The target is the probable L-asparaginase (ansA) of Deinococcus radiodurans. The site considered here is a patch where proline-rich loops meet helices, mixing nonpolar side chains with charged ones.

Target sequence: MPASLPRLALIHTGGTIASRPSPDGRGLTPQTPPALPGLEGVQVSEHQPFNLPSPHVTPAHMQQLAHLIEQLAGGHDAVVVTHGTDTLEETAFFLHLCLPAGLPVVLTGSMRHAEEVSWDGPGNLLDAAQVALCPQTAGRGPLVVFGGDIFDARTVTKVHTSAVDAFGGYPGPIGRIDRTAAGPQVHYFARPEPRPTFRPVTLERRVEILYAYAGWQGEGYAGALERADGLVIAALGTGNLPPELLPLIAATDKPVVLATRTHAGPILPVYGYAGGGATLVEAGAIPASFLNAHKARLLLLVLLNLGASREDIRRVFTQGVF

The starting design, an 80-residue minibinder: SKVTIELRVDSPEEARKILWEIIFLAYRYGAYVEFYIRNGKVTFRIEVNDPEEAERIAEEIKKLAEELGLKVEVEVREKE

Backbone model:
């Protein structure tokens, strides 16, 4: 035999894909993981480090998952992770930041459970496995596969609460998987990009998120700053805040990262009025680039746990070194 | 063919002085970079596809370490 069969690790973590309606009618409850649809010529091992709805997943669980994947790397050609959809994009981004290059890792889930008509679990799972085993996937880091779309972990987000095609993001998918008479075809729209891998030993630092709104005068800022080693603010538009935040941001040496509450687009610190993004950056705030608030929080968390200075953090975010 | 540059630094404290500059250097060359701690030492691993780029990166690392007053070991290995 010229080569052994490909070896796929299937890691279950929970979510709707692993849930069923309870017999008492109280809603969905965790159950046995879904079976992988027939995948010819592949050796599959199955693992379940935890079985959680995604709102219960923490960065500590994400690190546990990263360690398991590293343990499996020597014995496998690819990894598929099933995960609940509410925090899937955060786990994907954490793995993107913290896993060494080389081993394909694909995350997926479902919007429907196994008892629903046209449930999406089997299709997503088979697509994820086939993408993970595709040679062109190597070197791209962790990916999210959903509804035939392939997403970069940096940009993917859940954009709808209930639609089967719930995942999107700016600028959109980086590839697709389609089926033909000759089998699955995986197409990528861009080449893989090199990026650093960050390996914090612990995740003991704290990062909190504040959300800006019309009429916000900084309520909660002082308490959050006291509890945290750094903050992320989901700011207005291109990175603007009410004027009361300007002196507060100027008064701290802790990193304060500006993301936007806007659906898409970068922080652009161009406004010079009190609380305008230019004034906030001059006072020491750090633009989050294209990252949304919860991904910016994960990056800041990782950098703080590596002992990064505020200036190192600023360089990573503003130059997109992730 | 891939070329690996390994940089070893005696402690995490010393590595922190050069960490972000190494990450940035790798990014400028479009190179993969990772680092890890073992036995109290920090190792950076940088991969490129061009031996001439690997030599330039190694030279820049040695120069940077000298400027920062750090003792480092730099090793370049080819994989084919």
């Amino acid at each position: 035999m010229p080569a052994s069969l490909p070896r796929l690790a299937l890691i279950h973590t929970g979510g709707t894909i692993a849930s069923r309606p309870s017999p008492d009618g109280r809603g969905l409850t965790p159950q046995t993981p879904p079976a992988l649809p027939g995948l010819e010529g592949v050796q599959v091992s199955e693992h379940q480090p935890f079985n959680l709805p995604s709102p219960h997943v923490t960065p500590a669980h994400m690190q546990q998952l990263a360690h398991l994947i590293e343990q499996l790397a020597g014995g496998h050609d690819a990894v598929v992770v099933t995960h609940g959809t509410d925090t899937l994009e955060e786990t994907a981004f954490f793995l993107h930041l913290c896993l060494p290059a080389g081993l394909p890792v694909v995350l997926t889930g479902s919007m429907r459970h196994a008892e629903e008509v046209s449930w999406d679990g089997p299709g997503n799972l088979l697509d994820a496995a086939q993408v993970a085993l595709c040679p062109q996937t190597a070197g791209r880091g962790p990916l999210v596969v959903f509804g035939g779309d392939i997403f970069d972990a940096r940009t993917v987000t859940k954009v709808h609460t209930s639609a089967v095609d719930a995942f999107g993001g700016y600028p959109g998918p980086i590839g697709r998987i389609d089926r033909t008479a000759a089998g699955p075809q995986v197409h990528y729209f861009a080449r893989p990009e090199p990026r650093p891998t960050f390996r914090p030993v612990t995740l003991e630092r704290r990062v909190e998120i504040l959300y800006a709104y019309a009429g916000w005068q900084g309520e909660g800022y002082a308490g959050a700053l006291e509890r945290a080693d750094g903050l992320v603010i989901a700011a207005l538009g291109t990175g603007n805040l009410p004027p009361e935040l300007l002196p507060l941001i100027a008064a701290t040496d802790k990193p304060v990262v500006l993301a936007t509450r806007t659906h898409a687009g970068p922080i652009l610190p161009v406004y010079g009025y009190a609380g305008g993004g230019a004034t906030l950056v001059e006072a020491g705030a750090i633009p989050a680039s294209f990252l949304n608030a919860h991904k910016a929080r994960l990056l800041l968390l990782v950098l703080l746990n590596l002992g990064a200075s505020r200036e190192d953090i600023r360089r990573v975010f503003t130059q997109g070194v992730f | 063919s891939k070329v690996t540059i390994e940089l070893r630094v005696d402690s995490p404290e010393e590595a922190r002085k050069i960490l972000w500059e190494i990450i940035f250097l790798a990014y400028r060359y479009g190179a993969y970079v990772e680092f890890y701690i073992r036995n109290g030492k920090v190792t950076f691993r940088i991969e490129v596809n061009d031996p001439e780029e690997a030599e330039r990166i190694a030279e820049e690392i040695k120069k940077l370490a000298e400027e920062l007053g750090l003792k480092v070991e730099v090793e370049v290995r080819e994989k084919e």

All structures and outcomes are computed rather than measured, with each change in binding reflecting how a structure prediction rates that variant's interface. The starting design, which cannot be placed on the target with confidence, is the first working design.

Round 1 tries F24S+F35D, in the binder's first helix and second strand. Neither phenylalanine has contacts that can be assigned yet. Predicted affinity stays just as poor, and the pair is dropped. The contacts of the small polar replacements are also unknown, so the structure offers no explanation.

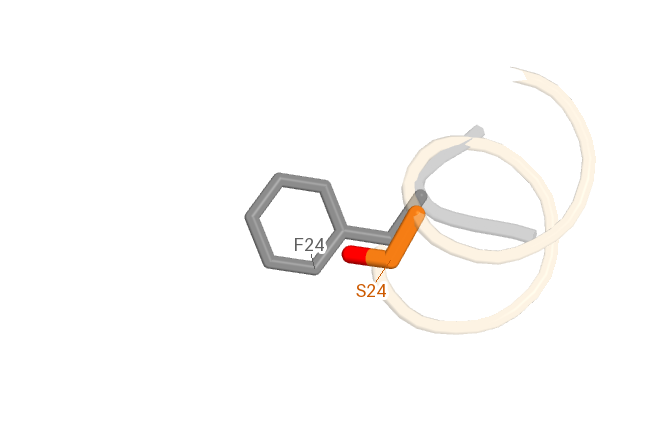
F24S is shown with the old binder laid onto the new pose and no target residue in range; close-ups show the old side chain in gray, the new one in orange and any target residues in blue. Throughout, dashed lines are the polar contacts of just the one model drawn; a bond that most other predictions lack is treated as absent in the text.

Round 2 makes Y27W in the first helix, where the tyrosine likewise has no defined partners. Predicted affinity increases greatly, and the mutation enters the working design. The binder now takes a definite position, with Trp27 lying against the target's Pro196, Gly320 and Val321. The indole is broader than a tyrosine ring, and probably bridges these two target loops more fully while burying more nonpolar surface.

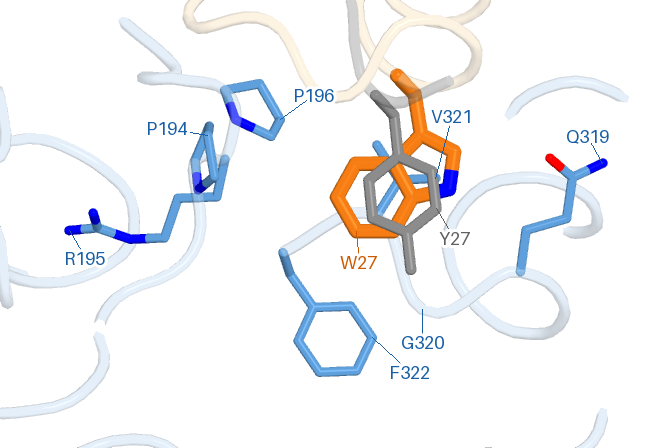
Y27W is shown with target residues Pro194 to Pro196 and Gln319 to Phe322.

In round 3, E47Y replaces a third-strand glutamate that has no lasting contact with the target. Predicted affinity decreases, so Glu47 stays. The tyrosine finds no partner either, but the interface shifts. Binder Trp27 trades Pro196 and Gly320 for the target's Gln319, binder Leu19 takes over from Phe35 against target Leu306, and binder Tyr32 meets target Arg195. Disturbing Trp27 and Phe35 may be the cost, though how the mutation causes this is unclear.

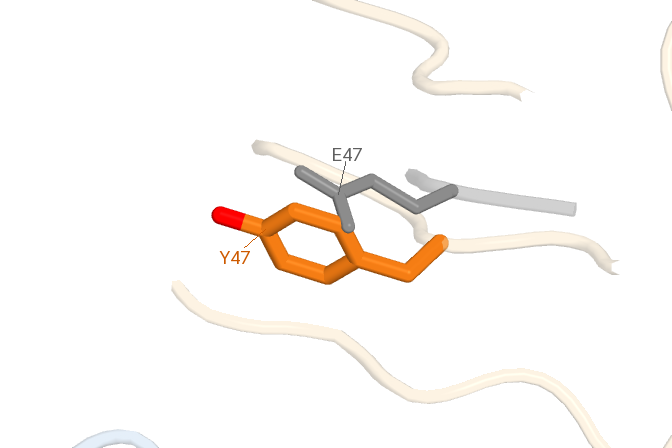
E47Y is shown with no target residue near enough to draw.

Round 4 tests V42I on the same strand, where the valine makes no persistent contact with the target. The result is a decrease in predicted affinity, and the valine is retained. Ile42 also stays out of the interface. Binder Arg16 gains packing and a hydrogen bond with the backbone of target Gly307, and Trp27 reaches target Arg195, but binder Phe35 again leaves target Leu306. That nonpolar contact may be worth more than those gained.

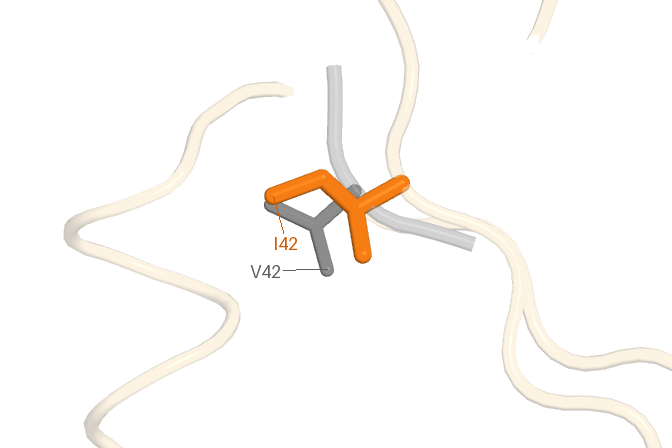
V42I is shown without target residues, none being close by.

Round 5 combines W27Y+A31Y. Trp27 rests on the target's Pro196, Gly320 and Val321, while Ala31, in the loop after the helix, only grazes target Pro194. Predicted affinity decreases sharply, and the variant is discarded. The binder no longer has a reliable placement. Losing the indole would be enough to explain this, given round 2, although the added bulk at position 31 may contribute.

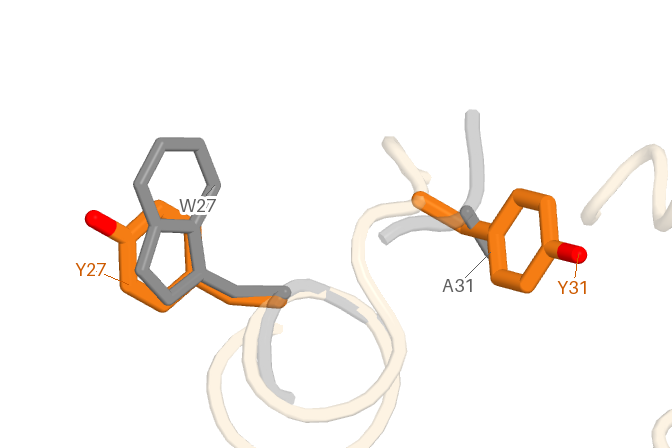
W27Y+A31Y is shown with the old binder laid onto the new pose and no target residue in range.

Round 6 introduces Y32E in the second strand, where the tyrosine brushes the target's Pro194 and Arg195. Predicted affinity increases, and Glu32 is carried forward. The glutamate settles against Pro194, presumably through its methylene groups. A slimmer, flexible side chain may fit beside this loop better than a rigid ring, and no salt bridge appears that would account for the gain.

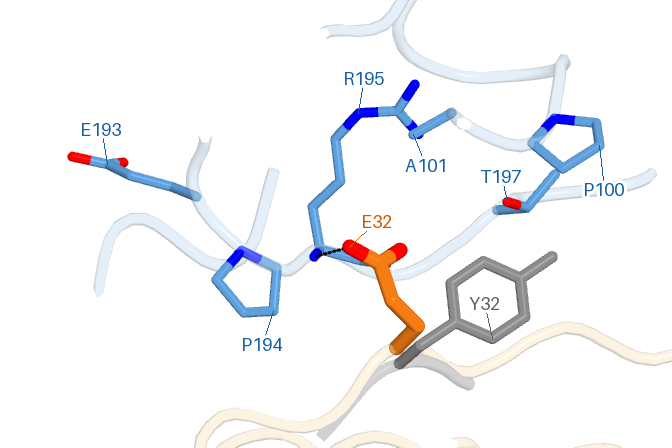
Y32E is shown with target residues Pro100, Ala101, Glu193, Pro194, Arg195 and Thr197.

Round 7 applies V42I+R45W to two third-strand residues, neither in steady touch with the target. Predicted affinity decreases, leaving the working design as it is. The new side chains also lack partners. Elsewhere, binder Glu32 hydrogen-bonds to the backbone of target Ala101, and binder Tyr36 packs and hydrogen-bonds with target Arg199, while Phe35 loses its packing and backbone hydrogen bond to that arginine. Both variants containing V42I thus loosen Phe35, a plausible cause, though the share of R45W is unknown.

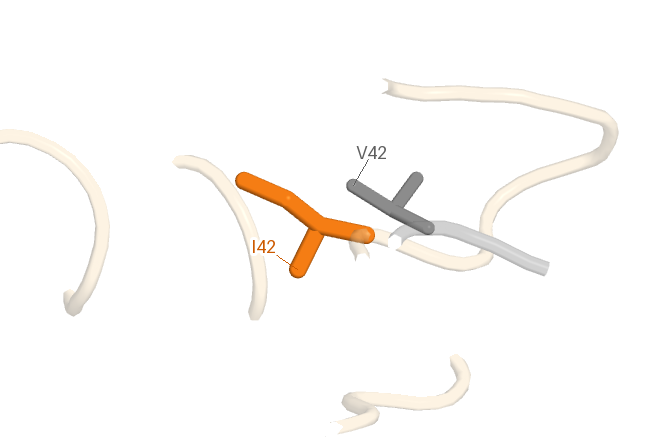
V42I, one of this round's mutations, is shown with no target residue nearby.

Round 8 changes two binder loops with G30N+K71E. Gly30 only just reaches target Pro194, and Lys71 has no regular partner on the target. Predicted affinity is essentially unchanged, and neither mutation is kept. Asn30 lies more fully against Pro194 and binder Phe35 gains target Phe198, but binder Glu21 comes near the like charge of target Asp312. These effects may cancel, or each may simply be small. Glu71 remains unengaged.

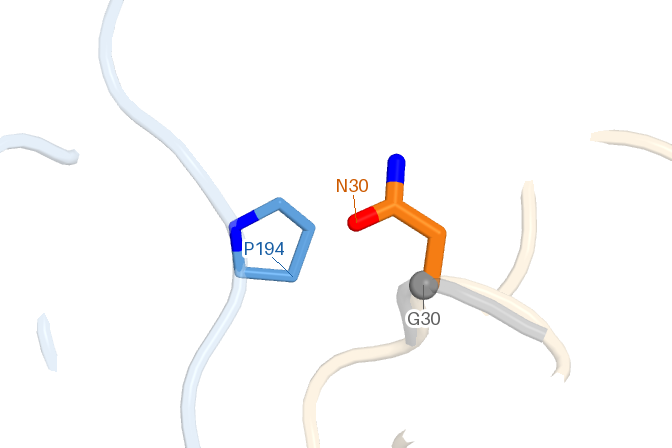
G30N is shown beside target Pro194.

In round 9, V33Q alters a second-strand valine that sits against target Pro196 and shares a backbone hydrogen bond with target Thr197. Predicted affinity holds about level, and Val33 remains. Glutamine preserves the hydrogen bond, as suits an interaction between main chains, but neither it nor binder Ile23 now packs against Pro196. Those contacts seem dispensable, perhaps because Trp27 still covers the proline.

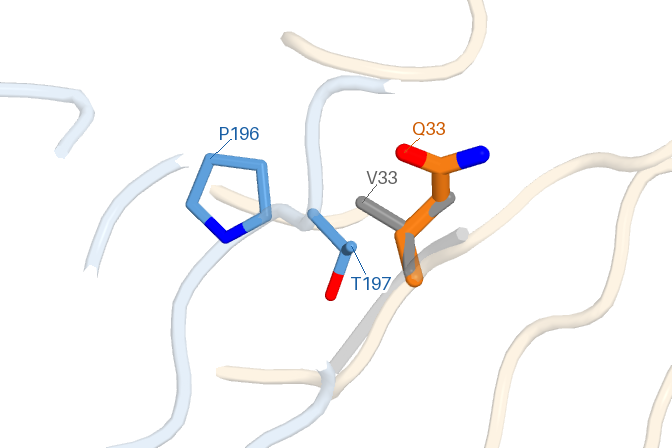
V33Q is shown with target Pro196 and Thr197.

Round 10 makes R28K in the first helix, at an arginine with no consistent target contact. There is no appreciable change in predicted affinity, and the arginine stays. Lysine carries the same charge and is equally unengaged, which likely explains the indifference.

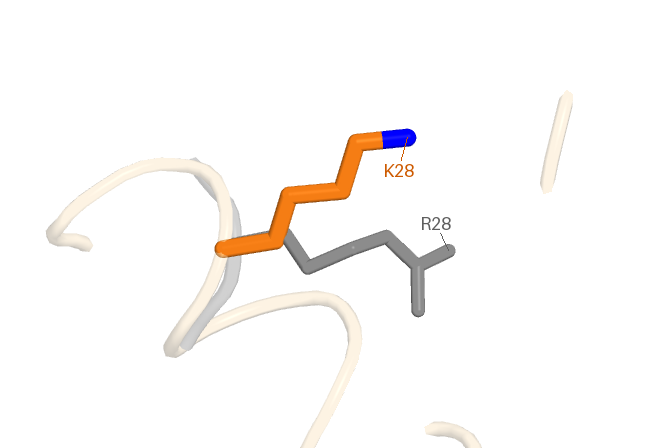
R28K is shown with no target residue close enough to appear.

Round 11 brings together G30N+E34Q+T43V. Gly30 skims target Pro194, Glu34 in the second strand forms a salt bridge with target Arg199, and Thr43 in the third strand has no stable target contact. Predicted affinity increases, and all three mutations join the working design. Asn30 rests on Pro194, Gln34 holds Arg199 through a hydrogen bond, and Val43 stays off the target.

Since G30N brings no net gain in round 8, the other two mutations are the likelier sources, but none is tested alone. An amide is cheaper to strip of water than a carboxylate, and valine favors strands and could steady the sheet.

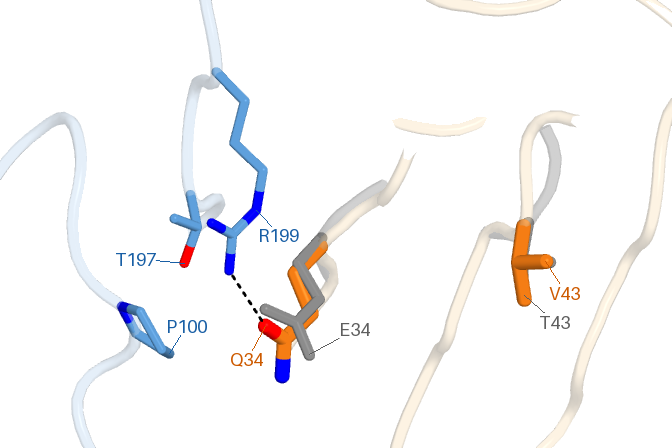
E34Q and T43V are shown with target Pro100, Thr197 and Arg199.

Round 12 reverses two charges with E47R+K71E, at strand and loop positions that have no sustained contact with the target. Predicted affinity is much the same, and the pair is set aside. Neither new residue engages the target, so charge at these positions appears to matter little.

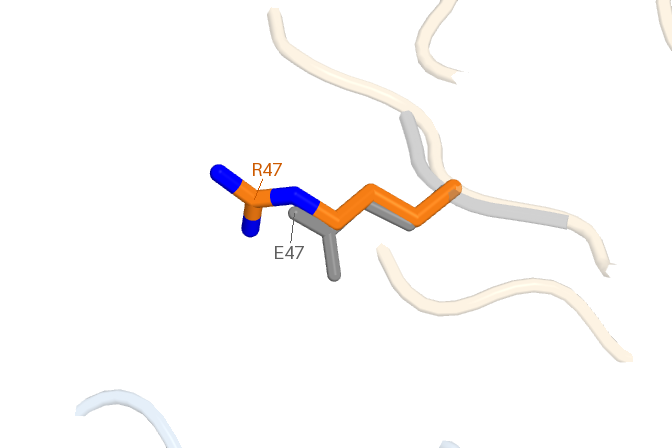
E47R is shown with no target residue in its vicinity.

Round 13 tries F24K+W27I+N30I. In the first helix, Phe24 lies against the target's Asp312, Arg315, Val316 and Val321, and Trp27 against Pro196, Gly320 and Val321. Asn30 touches target Pro194. A large decrease in predicted affinity follows, and the mutations are rejected. The binder's placement becomes too uncertain to assign new contacts. Replacing two neighboring rings with a charged chain and a smaller branched one probably dismantles the helix's nonpolar face, though the three effects cannot be separated.

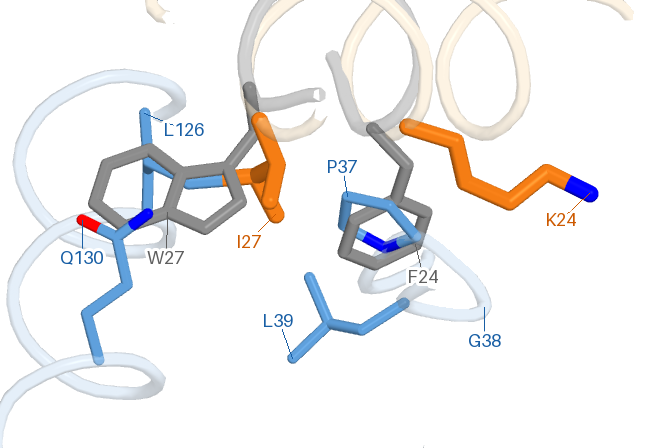
W27I and F24K are shown with the old binder laid onto the new pose, near target Pro37, Gly38, Leu39, Leu126 and Gln130.

Round 14 places E73T in the fourth strand, where the glutamate has no enduring target contact. Predicted affinity scarcely moves, and Glu73 is retained. The threonine also makes no steady contact. Binder Trp20 gains target Val316 and binder Glu21 forms a salt bridge with target Arg315, while binder Ile23 and Phe35 lose packing against target Phe198 and Arg199, respectively. The exchange seems roughly even.

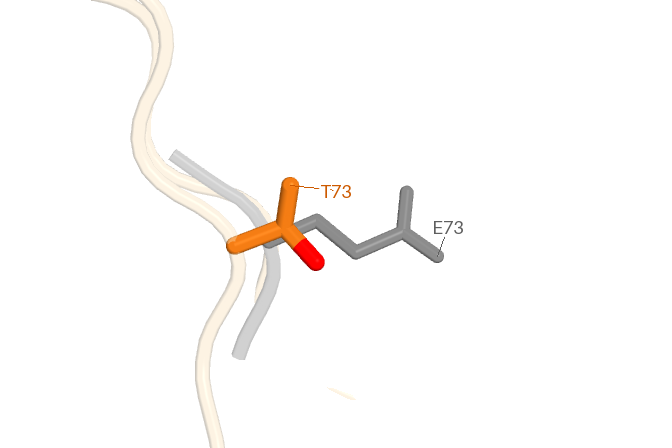
E73T is shown with no target residue within drawing distance.

The best design overall is that of round 11, carrying Y27W+G30N+Y32E+E34Q+T43V. Its predicted affinity is far above that of the start, and its interface is modelled with moderate confidence.

Final sequence: SKVTIELRVDSPEEARKILWEIIFLAWRYNAEVQFYIRNGKVVFRIEVNDPEEAERIAEEIKKLAEELGLKVEVEVREKE

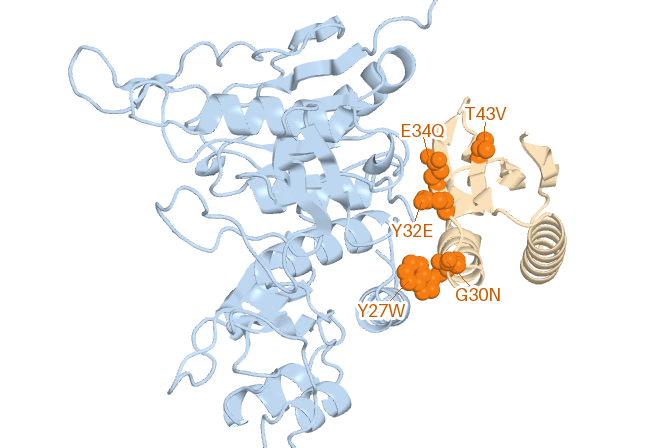
The final complex is shown with the target in pale blue, the binder in pale orange and the side chains that differ from the start as orange spheres.

The predictions favor a binder that meets this target with an aromatic helix face and an adjoining strand. The clearest preference is for tryptophan at position 27, spanning the target's Pro196, Gly320 and Val321. Beside it, Phe24 covers the target helix around Val316, Ile23 meets target Pro196 and Phe198, and Trp20 lies among target Phe198, Leu303, Leu306, Ala308 and Asp312. Large nonpolar side chains seem suited to these three positions, although none is varied alone.

Along the strand, the predictions favor glutamate over tyrosine at position 32, next to target Pro194. Position 33 bonds to target Thr197 through its backbone and accepts valine or glutamine. Gln34 serves target Arg199 without a salt bridge, and is favored in company with Asn30 and Val43. Phe35 supplies a ring against target Phe198, Arg199 and Leu306. The changes to avoid are those that strip the helix of its large rings, and those outside the interface, such as V42I and E47Y, that come with a less well seated Phe35 and lower predicted affinity.